# Fitting a minibinder to an arginine-rich site on a chorismate pyruvate-lyase

How should a small protein cover a surface that is both greasy and positively charged? This site, on a probable chorismate pyruvate-lyase from Gammaproteobacteria, sets tryptophan, leucine, valine and proline among many arginines. Each arginine offers a charged tip that can pair with an acid and a hydrocarbon stem that can rest against a nonpolar side chain.

Target sequence: MSEPPRTPHRWLDPRRSGLQGAPPRLREWLCHSGSLSHRLERCPGPFRVRLLRQGLVRPSREEARFLALRNGQWAWVRESLLEVGGNPWVFARSVIPVRSRQGPLRRLPRLGHQPLGELLFGDGGSRQSLEVCRLRPGDPLLQGMPDPPPQPVWCRRSGFRRHGCRLLVLEAFLPGFGGAVR

Starting binder, 67 residues: MSNNFFDGEWAVDEKGKEKLADIEEKLLDKVEKIFDTIEDVDSPEYKEAFDKIEKFIEKVKEKFKKQ

Predicted complex (target, then binder):
Amino acid sequence: MSEPPRTPHRWLDPRRSGLQGAPPRLREWLCHSGSLSHRLERCPGPFRVRLLRQGLVRPSREEARFLALRNGQWAWVRESLLEVGGNPWVFARSVIPVRSRQGPLRRLPRLGHQPLGELLFGDGGSRQSLEVCRLRPGDPLLQGMPDPPPQPVWCRRSGFRRHGCRLLVLEAFLPGFGGAVR
Amino acid sequence: MSNNFFDGEWAVDEKGKEKLADIEEKLLDKVEKIFDTIEDVDSPEYKEAFDKIEKFIEKVKEKFKKQ
């Protein structure tokens, strides 16, 4: 059963006007060019990836457009919490078209509770785009969370390319995020 | 449309986690083959292939939920 269309998210370039309204402590994190997981591992407290769910999904029209997917194509979606000190700091959603599973990504379901970042940057992978958006409470992008935040959160959307194939990673910074303290 | 997600915490031991991962990898391989062999996503053949995939997913979900 499909849901009615929703207003498209307003994705903006953080180097131009996209960070307007973002807390100063989040701006550097929203623009971080490297692996967010590697940076989180340096924060005080044990870092852990908690896999929430993964599965075969028809991406939204917005996601399909971003990925240049033909209508009707399916993707593997993985949703996780990135936790520091036992607290969820980041909700991550990756959308990986079935045909983008080159090399190590063919074993993506076995990744389990391990970070995705090394697979994305390895073997010729690179981030091609980075955009930011403020998500309202109840945003469908957050519906995979067991306890969605009741307040707006900042989110980034990364486009990756590996072996000519596109991938999408979305990372929402949750209210308990403490990385800016550093 | 039914939810095709597998819960990250369904398999309670390492043997169950391996079993689920094997199923998920085979599922992805089958879907990729559908894309390689059936060009028209509106064709009856495409719809039938994905109906079988979704029914299989539901059986897997039922099996792991009952544990």
């Amino acid at each position: 059963m499909s849901e009615p269309p929703r207003t498209p998210h307003r994705w903006l370039d953080p180097r131009r006007s996209g960070l307007q309204g973002a807390p100063p402590r989040l701006r550097e994190w929203l623009c971080h060019s490297g692996s967010l997981s590697h940076r989180l591992e340096r924060c005080p407290g044990p870092f852990r990836v908690r896999l929430l769910r993964q599965g075969l999904v028809r991406p939204s029209r917005e996601e399909a457009r971003f990925l240049a997917l033909r209508n009707g194509q399916w993707a593997w979606v993985r949703e996780s919490l990135l936790e520091v000190g036992g607290n969820p700091w980041v909700f991550a959603r990756s959308v990986i078209p079935v045909r983008s599973r080159q090399g190590p990504l063919r074993r993506l379901p076995r990744l389990g509770h391990q970070p995705l970042g090394e697979l994305l940057f390895g073997d010729g992978g690179s981030r091609q785009s980075l955009e930011v958006c403020r998500l309202r409470p109840g945003d469908p992008l957050l519906q995979g969370m067991p306890d969605p935040p009741p307040q707006p959160v900042w989110c980034r959307r990364s486009g990756f390319r590996r072996h000519g194939c596109r991938l999408l990673v979305l990372e929402a910074f949750l209210p308990g995020f403490g990385g800016a303290v550093r | 449309m039914s939810n095709n997600f597998f819960d990250g915490e369904w398999a309670v031991d390492e043997k169950g986690k391996e079993k689920l991962a094997d199923i998920e990898e085979k599922l992805l391989d089958k879907v990729e083959k559908i894309f390689d062999t059936i060009e028209d996503v509106d064709s009856p053949e495409y719809k039938e292939a994905f109906d079988k995939i979704e029914k299989f997913i539901e059986k897997v979900k039922e099996k792991f939920k009952k544990q």

All structures and outcomes here are computational predictions, and none has been tested in the laboratory. Each design adds mutations to the current lead, the best binder so far, and is compared with it.

## The first helix and the loop before it

Design 1 is F5->L/A21->V/E25->I. In the starting binder, loop residue F5 lies against the target's R53, Q54, V57 and V77. On the first helix, A21 touches target R110, while E25 forms a salt bridge with that arginine and also touches R107 and P109. The design is far less likely to bind, by the model. It has no reliable placement on the target, so the damage cannot be traced to one mutation.

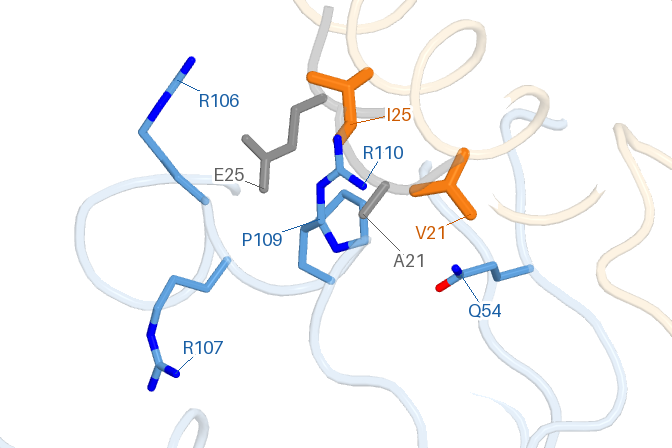
E25->I and A21->V near target R107, P109 and R110, with old side chains in gray, new ones in orange and target residues in blue. In every panel, a dashed line is a polar contact in that particular model; a bond that most other predictions lack is treated as absent in the text.

Design 2, E25->N/D29->V/F50->M, changes E25 along with D29, which pairs with the target's R101 and R106, and second-helix F50, which touches target W74. It ranks far lower, with no dependable bound structure. Removing two acids that face arginines is a plausible cause.

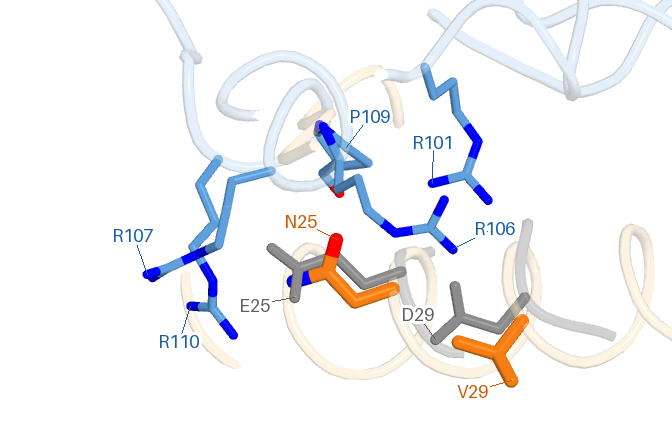
E25->N and D29->V, overlaid on the earlier pose, beside target R101, R106 and R110.

Design 3 combines F5->N/A21->S/E24->A. Besides revisiting F5 and A21, it alters E24, which hydrogen-bonds to the target's Q54 and rests on its W76 and P109. Binding is predicted to be much weaker. The new contacts are uncertain, but these smaller or more polar side chains probably offer too little nonpolar surface.

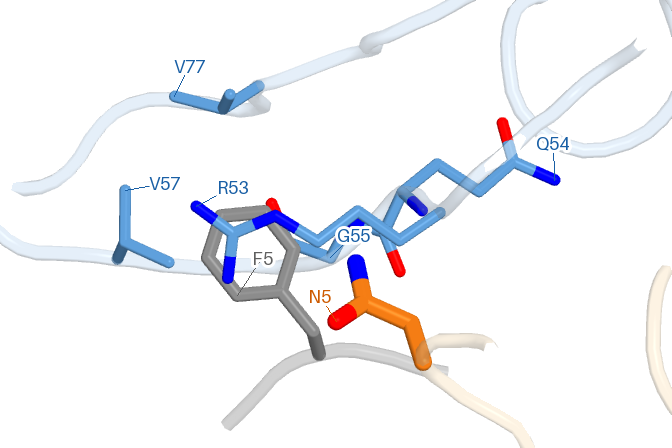
F5->N beside target R53, Q54, V57 and V77.

Design 4, F6->Y/E24->Y/E25->D, changes two of those helix acids and loop residue F6, which touches target W76 and shares a backbone hydrogen bond with target Q54. This is expected to reduce affinity. Y6 adds contacts with the target's Q54 and G55, but Y24 lacks the hydrogen bond to Q54. The shorter D25 keeps its bridge to target R110 while losing the packing against R107, P109 and R110, which suggests that charge alone may not suffice there.

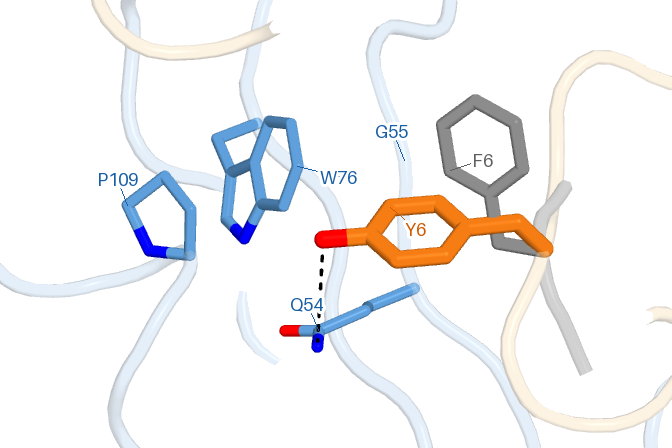
F6->Y with target Q54, G55 and W76.

Design 5 introduces D7->P/E25->I. Loop residue D7 only grazes target L52, and E25 still has its salt bridge to target R110. The design is predicted to bind more tightly and becomes the current lead. I25 gives up the bridge but keeps the packing on the target's R107, P109 and R110, where a branched hydrocarbon plausibly suits the proline ring and arginine stems. P7 makes little contact but may stiffen the loop, whose N4 and G8 now reach target W74 and H113, respectively. Since design 1 also contains I25, the accompanying mutations clearly matter.

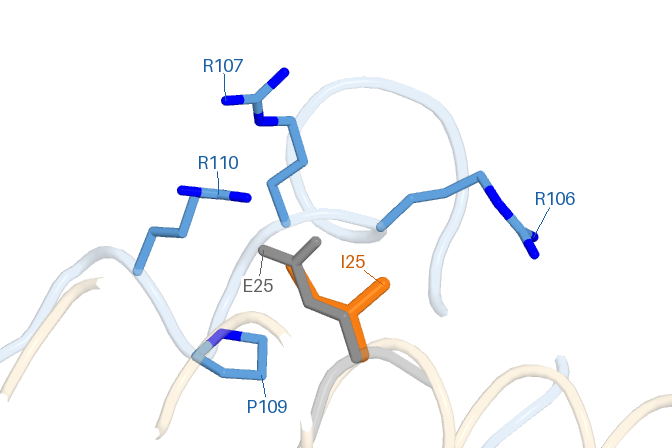
E25->I among target R106, R107, P109 and R110.

Design 6 applies E9->L/D22->E/I25->Y to this new lead. Loop residue E9 brushes target L51, helix residue D22 pairs with target R110, and I25 covers the patch just described. The result is expected to be a much weaker binder, and the model cannot place it with confidence. Tyrosine may be too bulky for the patch, or the longer acid may misalign the salt bridge.

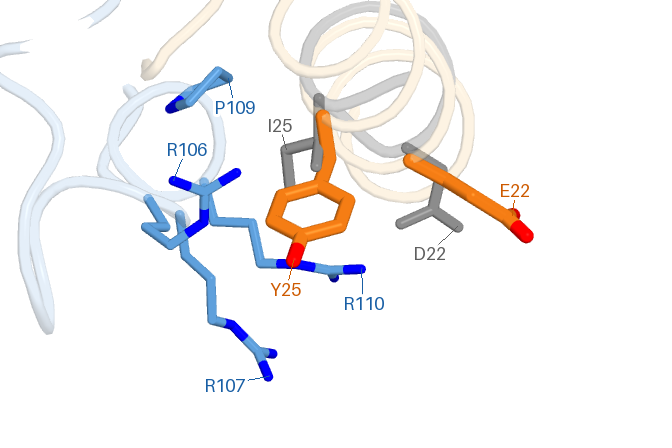
I25->Y and D22->E, superimposed on the earlier pose, near target R107, P109 and R110.

## The loop along the target's strand

Design 7 carries G8->W/D22->Y/E24->I. The backbone of G8 hydrogen-bonds to the target's L52 and H113, while D22 and E24 make their polar contacts with target R110 and Q54. Predicted affinity falls sharply, and no clear binding geometry emerges. Tryptophan may crowd the loop, and neither helix replacement preserves the negative charge.

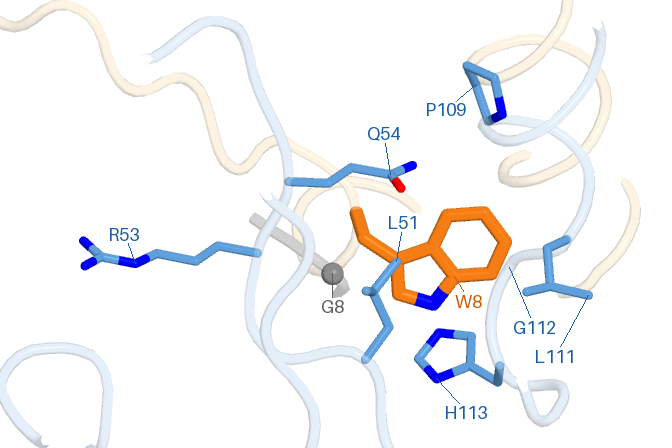
G8->W, placed on the earlier pose, near target L51, R53, Q54 and H113.

Design 8 is F5->W/V12->K/F50->M. F5 sits against the target's R53, Q54, V57 and V77, loop residue V12 skims target H113, and F50 touches target W74. It ranks higher, and all three mutations are carried forward.

The loop shifts along the target's strand. W5 packs against target L56 and W74 and forms a backbone hydrogen bond with L56, while binder F6 trades its backbone bond to target Q54 for packing on R53 and Q54. M50 still meets target W74, and K12 has no lasting contact. Given the leucine and asparagine designs, position 5 may prefer an aromatic ring, though no design isolates that effect.

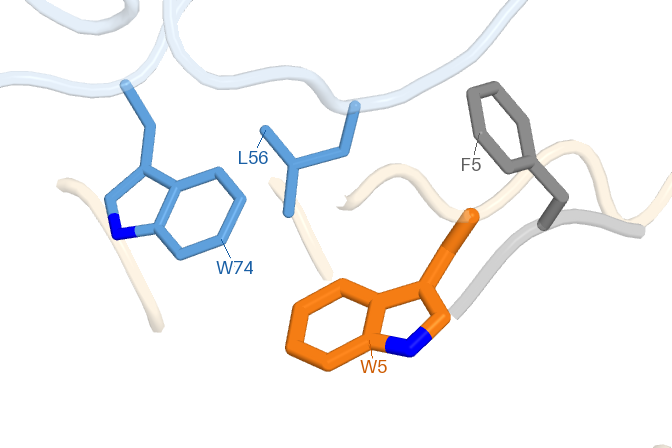
F5->W beside target L56 and W74, with the old binder overlaid on the new pose.

## Charged and nonpolar positions along the first helix

Design 9 makes A21->E/I25->L/E32->F. A21 and I25 both lie on the target's P109 and R110, and E32 bridges its R101 and R106 while touching V98 and R99. By the model, binding becomes far less likely, and no trustworthy complex forms. Losing the salt bridges of E32 is a reasonable explanation, although the other two mutations could also spoil the fit.

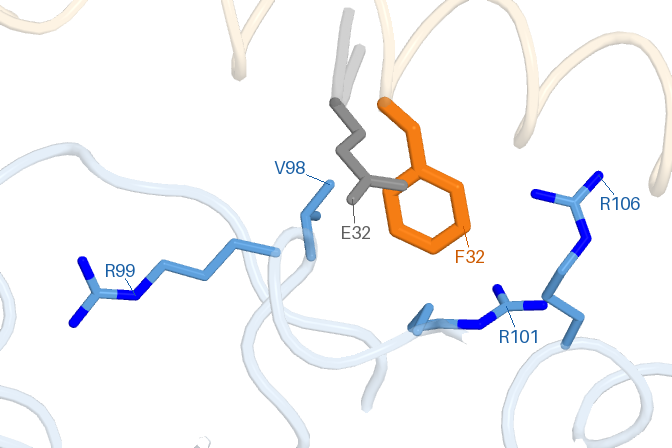
E32->F with target V98, R99, R101 and R106.

In design 10, F6->I/D29->A/E32->D, the original F6 spans the target's R53, Q54, G55 and V57, and both acids pair with target R101 and R106. These mutations are expected to reduce affinity greatly. The binder's position is unresolved, but deleting one acid and shortening the other may leave those arginines poorly matched.

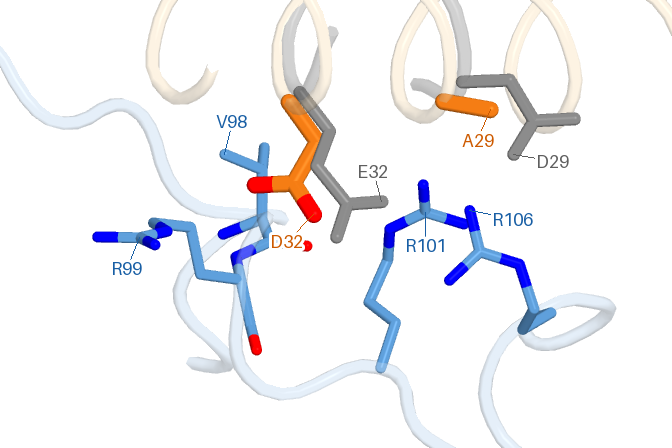
E32->D and D29->A, overlaid on the earlier pose, near target R101 and R106.

Design 11 pairs E14->M/L27->R. E14 has only a glancing contact with target H113, whereas L27 rests on target L56. The design ranks far below the current lead and finds no convincing placement. The likelier culprit is R27, which would bring positive charge to a nonpolar contact on an already positive surface.

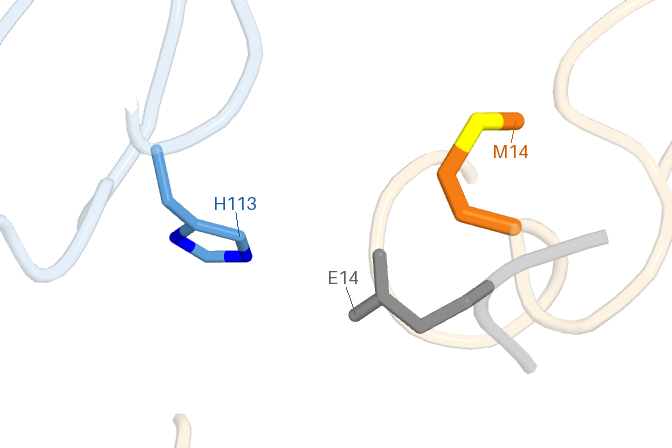
E14->M, superimposed on the earlier pose, near target H113.

## The binder's loops and the patch at target L56 and W74

Design 12, N3->K/V41->T/I53->V, works at the margins. In the loops, N3 grazes target W74 and V41 grazes target N71 and G72, while the binder's I53, on the second helix, has no stable target contact. It is expected to be a stronger binder and becomes the current lead. K3 and T41 touch the target only lightly, and V53 stays out of the interface. Binder M1 gains packing on target L56 as W5 loses its packing on L56 and W74. These contacts do not readily explain the gain.

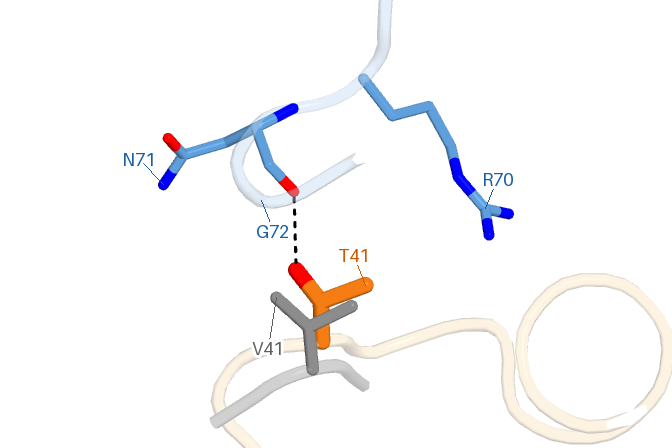
V41->T near target R70, N71 and G72.

Design 13 tries N4->M/G8->A/L27->I. In the current lead, N4 touches target V57 and hydrogen-bonds to the backbone of R58, G8 no longer has a consistent partner, and L27 lies on target L56. Weaker binding is predicted. M4 takes over the packing on target L56 and W74 from M1, and the backbone bond to L56 from W5. A8 gains contacts with target L51 and L52, but I27 scarcely reaches L56. The shifted loop or the looser helix contact may outweigh the additions.

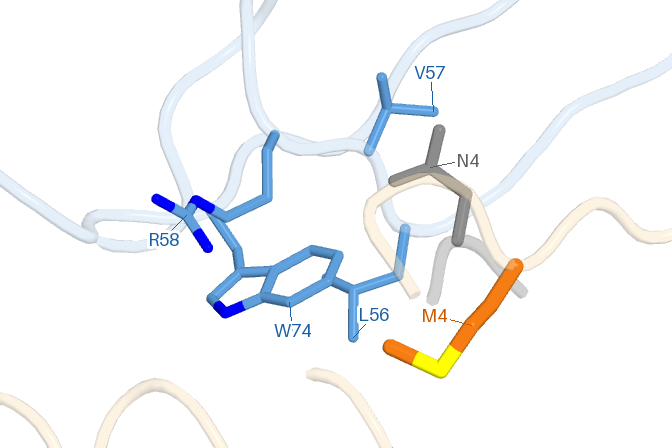
N4->M with target L56, V57, R58 and W74.

Design 14 is K3->G/D29->E/V31->I. K3 brushes target W74, D29 bridges target R101 and R106, and helix residue V31 sits against target W74 and V98. It ranks lower. I31 adds contact with target L56, and W5 replaces M1 on target L56 and W74, but E29 loses both salt bridges. Because the charge is unchanged, side-chain length appears to matter at position 29.

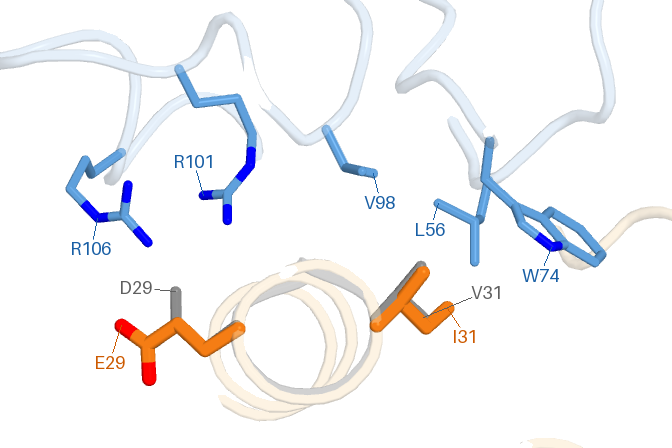
V31->I and D29->E among target L56, W74, V98, R101 and R106.

Design 15 brings together N4->M/G16->L/E24->Q. N4 holds the target's V57 and R58, helix residue G16 has no regular contact, and E24 rests on target W76 and P109. The model finds this design less likely to bind. Q24 keeps that packing and L16 gains none, while M4 again displaces M1 and W5 from target L56. The parallel with design 13 suggests that this loop arrangement is unfavorable, though losing the charge at position 24 may contribute.

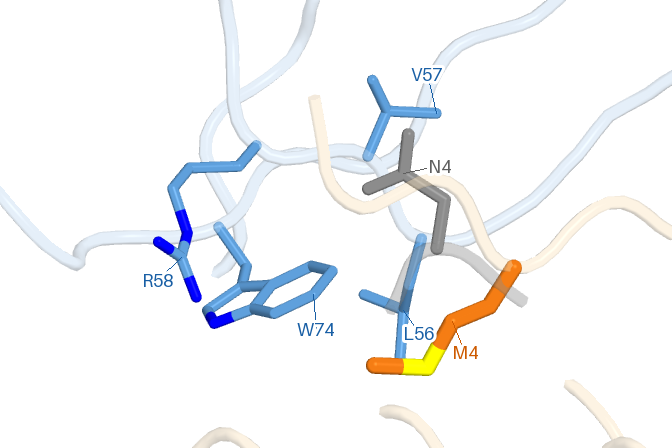
N4->M beside target L56, V57, R58 and W74.

## The helix beside target V98 and R101

Design 16 makes L28->I/E32->Y/F35->L. L28 lies against the target's W76, R101 and P109, E32 pairs with its R101 and R106, and F35 covers its G72, Q73 and R99. The design is predicted to bind much more weakly. I28 gains target L56 but loses P109 and a backbone hydrogen bond to R101. Y32 keeps its packing without the salt bridges, and L35 leaves the target's G72 and Q73 for V98. Several anchors probably weaken together, and as in design 9, a ring seems a poor substitute for the acid at position 32.

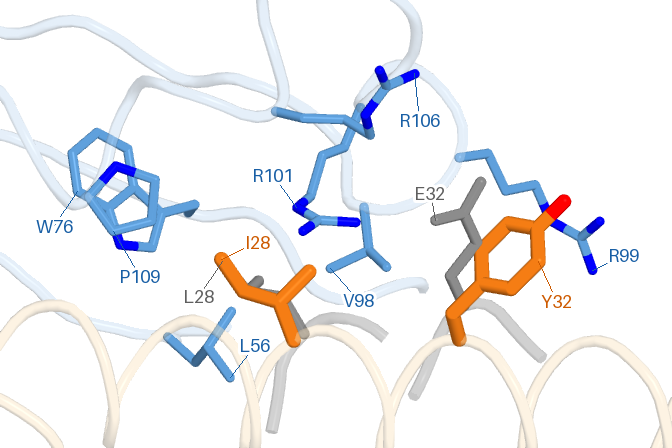
L28->I and E32->Y with target L56, W76, V98, R101, R106 and P109.

## What this surface asks of a binder

The best binder overall is design 12, which ranks far above the start and carries N3->K/F5->W/D7->P/V12->K/E25->I/V41->T/F50->M/I53->V. Its interface is predicted with confidence.

Final sequence: MSKNWFPGEWAKDEKGKEKLADIEIKLLDKVEKIFDTIEDTDSPEYKEAMDKVEKFIEKVKEKFKKQ

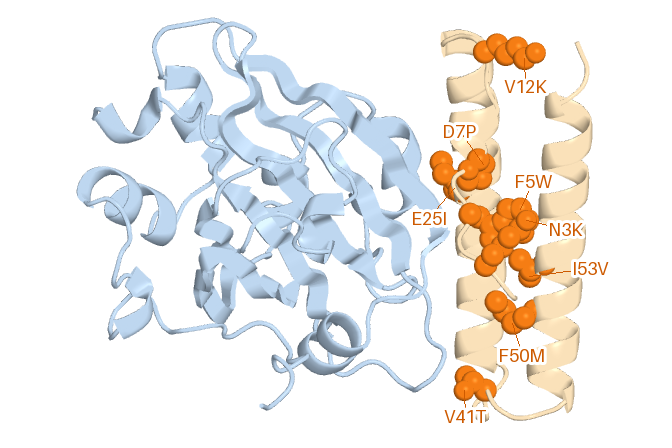
The whole final complex, with the target in pale blue, the binder in pale orange and side chains that differ from the start as orange spheres.

The predictions favor a helix that combines well-placed acids with nonpolar packing. Binder D22 pairs with target R110, D29 and E32 with target R101 and R106, and D36 with target R99. Small A21 and branched I25 cover the patch around target P109, with E24 alongside. Aliphatic L27, L28, V31 and M50 meet the target's L56, W74, W76 and V98, and aromatic F35 covers its G72 and Q73. In the binder's loop, the favored arrangement has M1 on target L56 and W74, polar N4, aromatic residues at 5 and 6, proline at 7, and a backbone hydrogen bond to the target's strand.

The predictions disfavor removing or resizing the acids at binder positions 22, 29 and 32, and placing methionine at 4, tryptophan at 8, tyrosine at 25 or arginine at 27. Every design that replaces E24 also ranks lower. Because the mutations always come in groups, each of these preferences is an inference.